# Mutating a nanobody against a methyltransferase DNA binding domain protein

The target is the methylated-DNA-[protein]-cysteine S-methyltransferase DNA binding domain-containing protein from Alteromonadales.

Target sequence, possibly one domain of the protein: MIKHVESLSETDKLTPAERIWHTVRLIPPGKVAAYGKIADLAGLPGRARYVGYCLRNLPDSLTLPWHRVLLSSGQIAFKAGTPQAIRQQALLENEHVRVSNNRVNLTEFGWQPSLDVLLHELVF

Starting nanobody, numbered sequentially rather than by an antibody scheme: QLQLVESGGGLVQAGGSMRLSCAASGSIFGKLYGWHRQAPGKQRELVAAILGSTPTEDDSVKGRFTISRDNTKNTVYLQMNSLKVEDTAVYYCARIRRLTKKIYYWGQGTQVTVSS

Co-folded model of the target and the binder:
Amino acid sequence: MIKHVESLSETDKLTPAERIWHTVRLIPPGKVAAYGKIADLAGLPGRARYVGYCLRNLPDSLTLPWHRVLLSSGQIAFKAGTPQAIRQQALLENEHVRVSNNRVNLTEFGWQPSLDVLLHELVF
Amino acid sequence: QLQLVESGGGLVQAGGSMRLSCAASGSIFGKLYGWHRQAPGKQRELVAAILGSTPTEDDSVKGRFTISRDNTKNTVYLQMNSLKVEDTAVYYCARIRRLTKKIYYWGQGTQVTVSS
């Protein structure tokens, strides 16, 4: 057994919600991620519903690209035609993400984090 | 205490394929694992990592190497195709933790030798 330790003290006190918010902030413009993928990357596997809760309950002081988070099918979670769905579609289209029938093609626009992000930017 | 055991290395001709296995003594579910390699006189370098269901390979091996896992066997794999002489190295499996500090738990390594 060989163990090597590197200090990462700046991230050592994040709560589960803060890990989710941090992870969502890392989604680049023009890319999207499913709730379950955000849960995985935040070290909370199986907690997709909790991701939804955390995004609905953002502190007033935080601004995050919540519009880049979708259902696993690529659907916008808001019902088509509602003001919230229209807003999210507009934000995505501003970033050149194609939205059709309240849905984004995750094969085309899905976020694939680099090794650098996995190793250095995620907080778990 | 975590133990990682690599296997599957050996001698292979250029253009060939090989699959490395990393058996963990505990659950791998939801944890960050990586394959690193170290050629003689070179620094150890990360070539692939997997977190949950998200695999990622370094650009230098993208399209040729694929990392995967089997949670029921607590095993992480590296499938290496279209091998080149420059892929010759000792390959190490690692569990990587970064909640409070970045800690690497290394296996013993397995030699991969690619002959021309």

All structures and binding outcomes here are predictions, and none has been checked by experiment.

## CDR2 and CDR3 at the target surface

The first variant carries Asp58Trp in the nanobody's CDR2, and predicted affinity is lower than for the starting design. Asp58 rests against target Leu115, and tryptophan meets that same residue. Elsewhere, binder Leu2 picks up a contact with target Met1. An aromatic ring might seem a better neighbor for leucine than a carboxylate, but the extra bulk finds no new partner, which may explain the result.

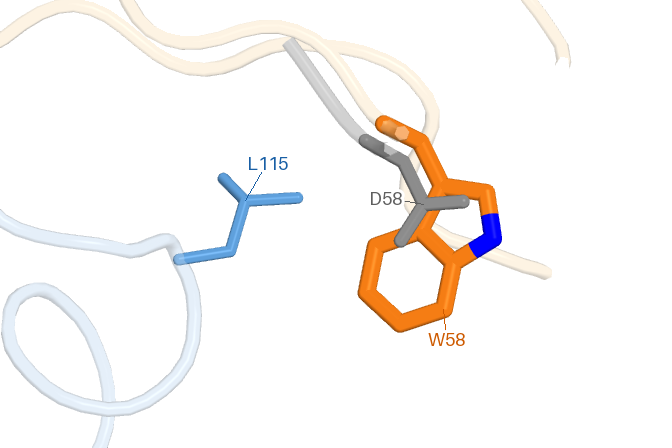
Asp58Trp beside target Leu115, with the old side chain in gray, the new one in orange and the target in blue. These views use one predicted model apiece and draw its polar contacts as dashes; a bond that most other predictions lack is treated as absent in the text.

Arg98Trp, in CDR3, is computed to be unfavorable. Arginine lies against target Leu8 and Phe124 and donates a hydrogen bond to the backbone of Leu122. Tryptophan keeps only the Phe124 contact. The likely cost is the loss of a long, flexible side chain that can cover hydrophobic surface while its polar tip reaches the target's main chain.

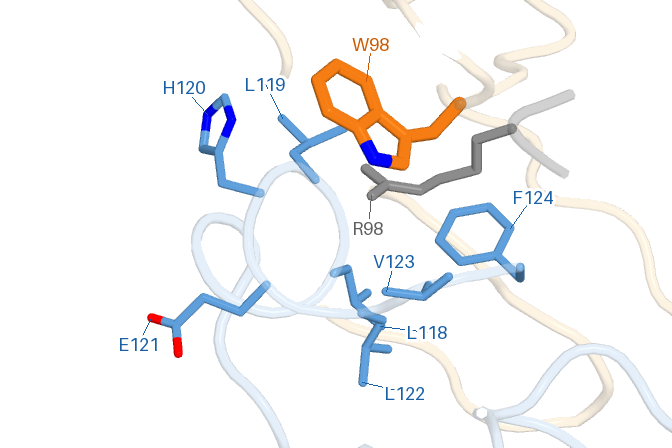
Arg98Trp with the target stretch from Leu118 to Phe124.

At the next CDR3 position, Leu99Phe leaves computed binding about the same. Leucine only grazes target Asp12, whereas phenylalanine makes fuller contact with it, and binder Arg98 gains a hydrogen bond to the backbone of target Leu118. These additions bring no net benefit, perhaps because a nonpolar ring has little to offer a carboxylate. The starting sequence remains the working design.

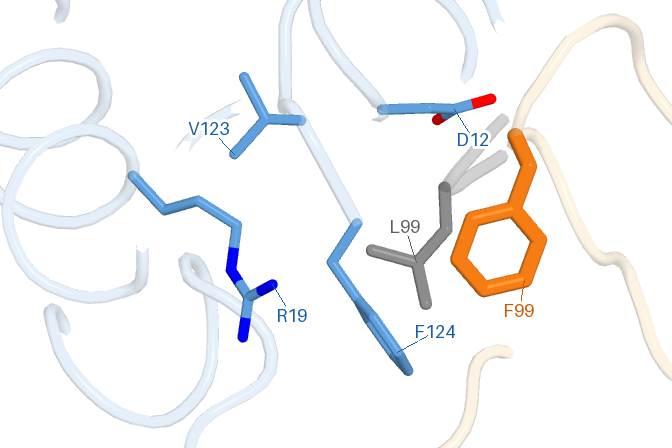
Leu99Phe with target Asp12, Arg19, Val123 and Phe124.

With Thr56Asp in CDR2, the modelled interface improves. Both side chains sit against target Ser114 and Leu115, but the hydrogen bond moves from the backbone of Pro113 to that of Leu115. Binder Asp58 also loses its contact with Leu115. That leucine begins a target helix, where backbone NH groups lack their usual partners and a negative charge is generally welcome, so the new aspartate plausibly caps the helix. Thr56Asp is carried forward in the working design.

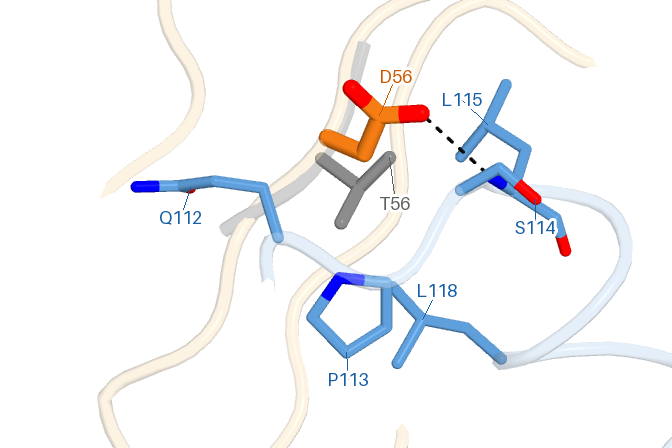
Thr56Asp with target Gln112, Pro113, Ser114, Leu115 and Leu118.

## CDR1 near target Pro45 and Leu118

The predicted effect of Phe29Met, in CDR1, is neutral. Methionine takes over the ring's contact with target Pro45, and binder Leu32 gains one with target Leu119. Proline presents a small nonpolar surface, which a flexible thioether seems to cover as adequately as an aromatic ring. The working design keeps Phe29.

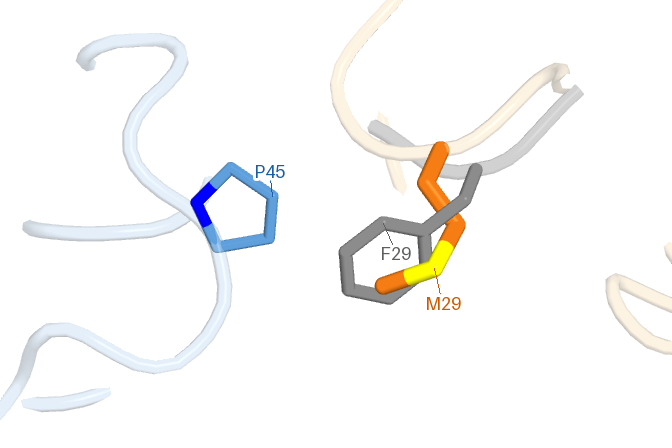
Phe29Met next to target Pro45.

Further along CDR1, Leu32Asn sends computed binding sharply down. Leucine makes only glancing contact with target Leu118, and the variant cannot be placed on the target with confidence, so its contacts are unknown. So light a touch hardly explains the size of the loss. Leu32 may support the loop's shape or shelter a hydrophobic region where an amide would be costly to bury.

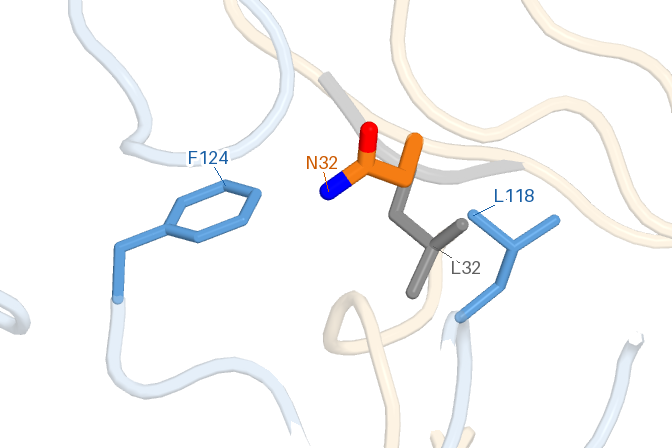
Leu32Asn, with the variant overlaid on the working design's pose, near target Leu118 and Phe124.

Gly30Tyr, in the same loop, is computed to be strongly unfavorable. Glycine just brushes target Pro45 and Phe124. Tyrosine settles against Pro45, and binder Leu32 gains contact with target Leu119, so the contacts alone do not account for the drop. Glycine permits close approach and unusual backbone angles, and a large ring could interfere with either.

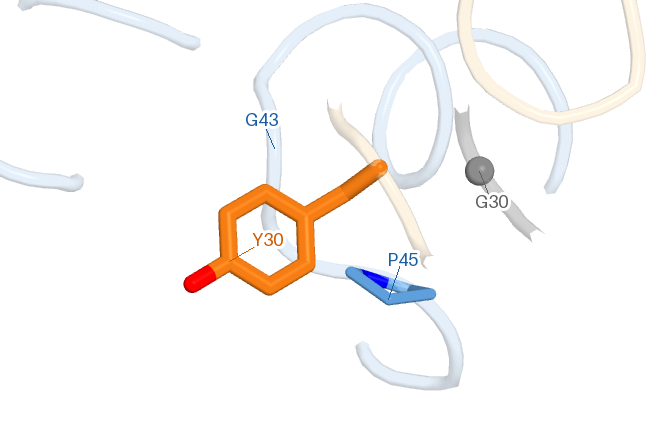
Gly30Tyr with target Gly43 and Pro45.

Predicted affinity is essentially unchanged by Phe29Leu. Leucine leans on target Pro45 as phenylalanine does, while binder Thr54 gains a contact with target Lys37. Together with the methionine variant, this suggests that aromaticity is dispensable at position 29. The mutation is not kept.

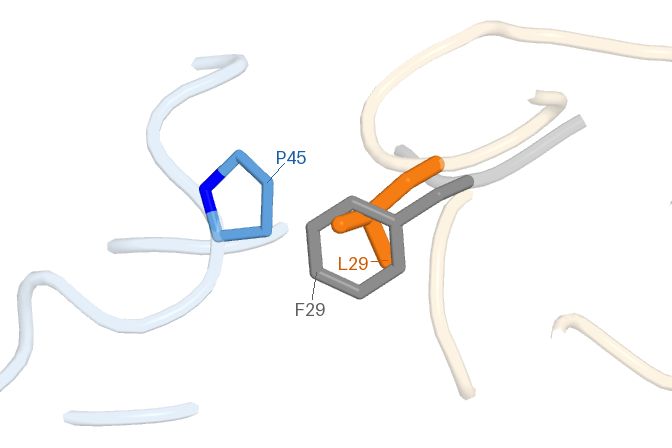
Phe29Leu beside target Pro45.

Gly30Arg has a large negative predicted effect. Where glycine scarcely reaches the target, arginine lies against Gly43 and Pro45 and forms a hydrogen bond to the Gly43 backbone. Meanwhile binder Leu51, in CDR2, loses its contact with target Leu41. Making room for the long side chain may disturb neighboring hydrophobic packing by more than a new hydrogen bond can repay.

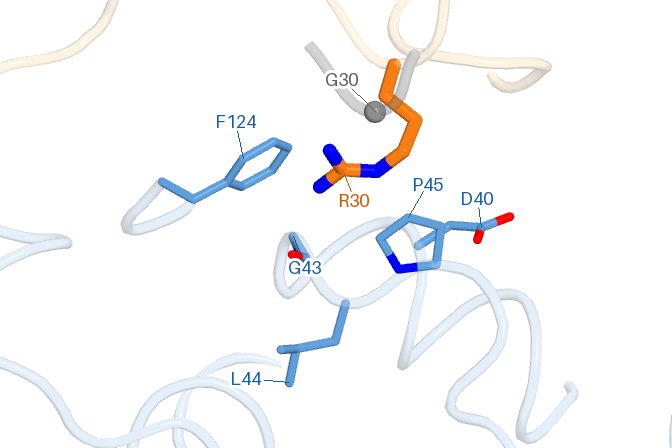
Gly30Arg with target Asp40, Gly43, Leu44, Pro45 and Phe124.

With Gly30Val the modelled interface deteriorates, though less than with tyrosine or arginine. Valine turns glycine's faint contacts with target Pro45 and Phe124 into closer packing and adds Gly43. Aromatic, charged and small branched side chains all add contacts here, yet all fare worse, the smallest by the least. That pattern points to limited space or a need for glycine's backbone freedom, and Gly30 stays.

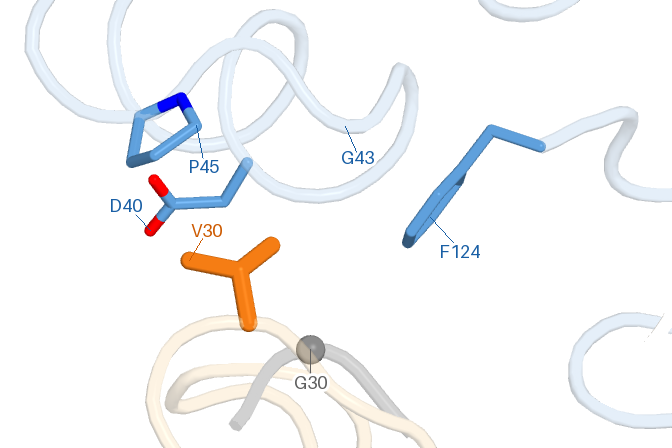
Gly30Val with target Asp40, Gly43, Pro45 and Phe124.

## CDR3 and the target's C-terminal helix

Computed binding goes down with Arg98Tyr. In the current working design, which carries Asp56, arginine lies along target Leu119, His120 and Leu122 and hydrogen bonds to their backbones. Tyrosine retains only packing against His120, and the nanobody shifts on the target. The end of a helix exposes carbonyl oxygens that suit a positively charged, multidentate donor. Neither tyrosine nor tryptophan can supply that chemistry, which probably explains both results.

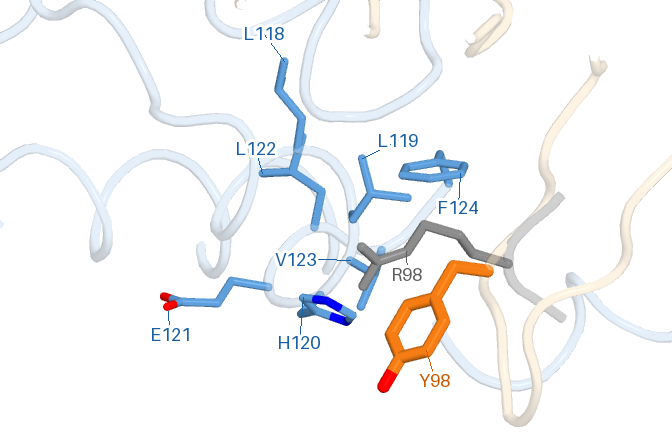
Arg98Tyr with target residues Leu118 through Phe124, including His120.

Lys102Arg, also in CDR3, is computed to be neutral. Lysine forms a hydrogen bond to target His120; arginine preserves it and adds contact with Leu119. Either long, basic side chain appears able to serve as the donor, and the extra packing makes no evident difference. The working design retains lysine.

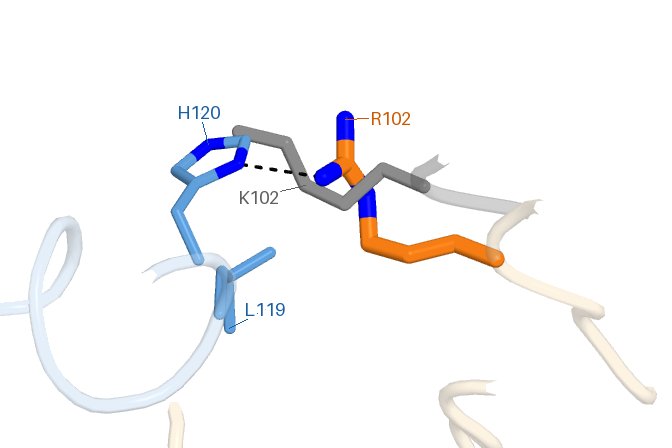
Lys102Arg with target Leu119 and His120.

## CDR2 between target Asp40 and Pro113

Predicted affinity is higher with Thr54Ser in CDR2. Threonine touches target Leu41 and Pro113, while serine touches only Pro113, so the contacts offer no direct explanation. Removing the methyl group while keeping the hydroxyl may relieve crowding, or let the loop adopt a more comfortable shape. The working design now carries Thr54Ser + Thr56Asp.

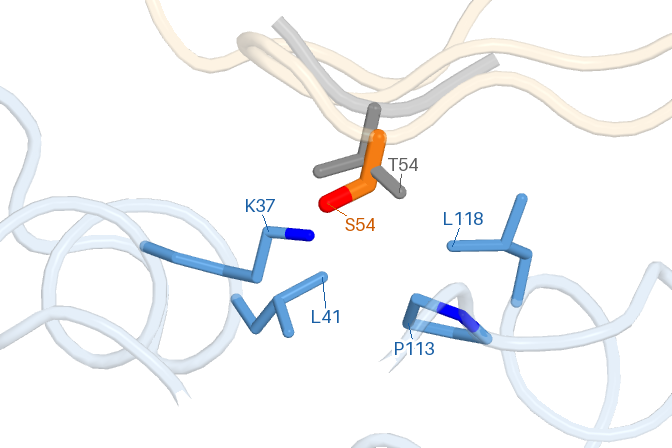
Thr54Ser with target Lys37, Leu41, Pro113 and Leu118.

Nearby in CDR2, Gly52Ile makes the modelled interface deteriorate markedly. Glycine is barely within reach of target Asp40, whereas isoleucine presses against both Asp40 and Pro45. A branched hydrocarbon here could shield the carboxylate from water without offering it a partner, and could also strain the loop. As at position 30, added contact does not compensate for replacing glycine.

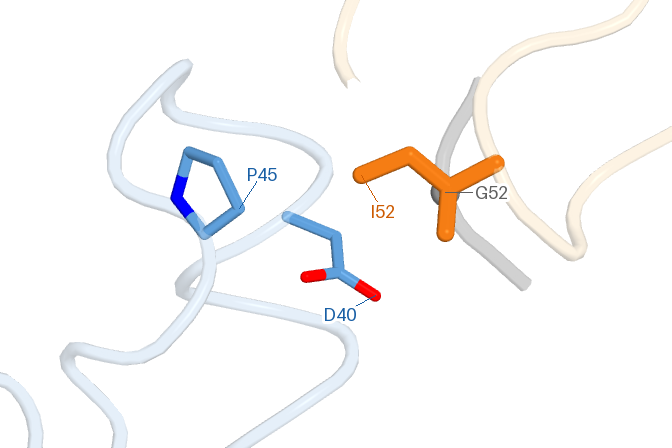
Gly52Ile with target Asp40 and Pro45.

## CDR3 and CDR1 against the target's loops

Leu99Gly, in CDR3, has no appreciable predicted effect. Leucine skims target Glu10 and Asp12, and glycine instead sits marginally against Val123. Binder Arg98 trades its hydrogen bonds to the backbones of target Leu119 and His120 for one to the Phe124 backbone, and gains packing with Leu122. Binder Ile103 meets target Glu6, while binder Leu51 parts from target Phe124. These changes may offset one another. With both glycine and phenylalanine tolerated, the side chain at 99 seems to contribute little, and the mutation is not adopted.

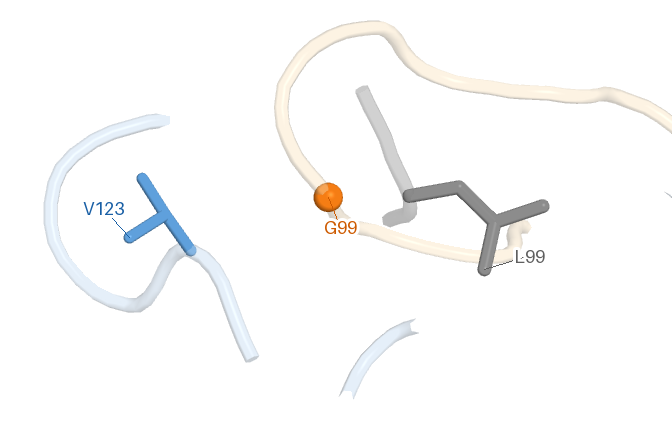
Leu99Gly near target Val123, with the earlier binder superimposed on the variant's pose.

Computed binding holds steady with Phe29Val in CDR1. Valine, though much smaller than phenylalanine, still rests on target Pro45. This agrees with the methionine and leucine variants and suggests that a modest nonpolar side chain is enough. Phe29 remains in place.

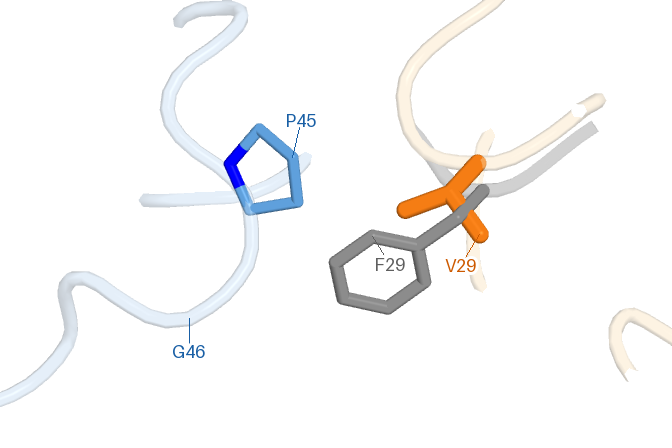
Phe29Val with target Pro45 and Gly46.

## The interface as a whole

The best design overall carries Thr54Ser + Thr56Asp, each computed to be favorable when introduced. Its predicted affinity is much higher than that of the starting nanobody, and its interface is modelled with confidence.

Final sequence: QLQLVESGGGLVQAGGSMRLSCAASGSIFGKLYGWHRQAPGKQRELVAAILGSSPDEDDSVKGRFTISRDNTKNTVYLQMNSLKVEDTAVYYCARIRRLTKKIYYWGQGTQVTVSS

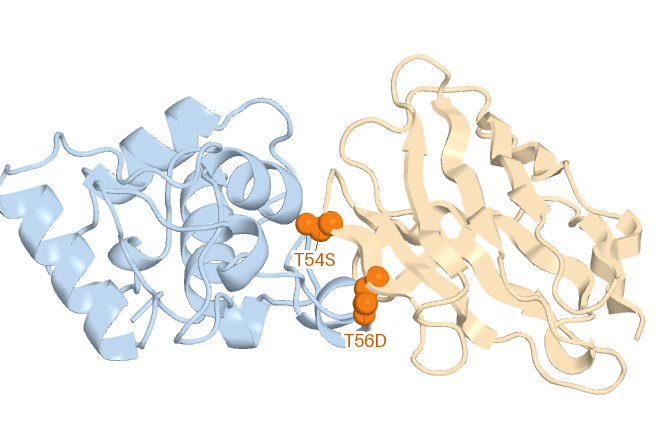
The final complex, with the target in pale blue, the binder in pale orange and the Thr54Ser + Thr56Asp side chains as orange spheres.

The predictions favor a binder that holds both ends of the target's C-terminal helix through its backbone. At the start of the helix, binder position 56 does better with aspartate than threonine, accepting a hydrogen bond from target Leu115. At the far end, position 98 favors arginine, which bonds to the main chain of target Leu119, His120 and Leu122. Lysine or arginine at binder position 102 adds a hydrogen bond to target His120.

Hydrophobic side chains fill in around these polar anchors. Binder Leu32 meets target Leu118, framework Leu46 covers target Leu115 and Leu119, binder Ile96 also meets Leu119, and binder Leu51 bridges target Leu41 and Phe124. Of these binder positions only 32 is tested by mutation, so the roles of the others rest on modelled contacts alone. Serine is preferred to threonine at binder position 54, beside target Pro113. Position 29 accepts every nonpolar residue tried against target Pro45, and position 99 tolerates both a ring and no side chain at all.

The predictions disfavor the larger residues tried at binder Gly30 and Gly52, asparagine in place of Leu32, aromatic rings in place of Arg98, and tryptophan at 58. Extra contact is a poor guide on this surface: predicted binding benefits from small, well-placed polar side chains in CDR2, with the loop glycines and the hydrophobic contacts along the helix preserved.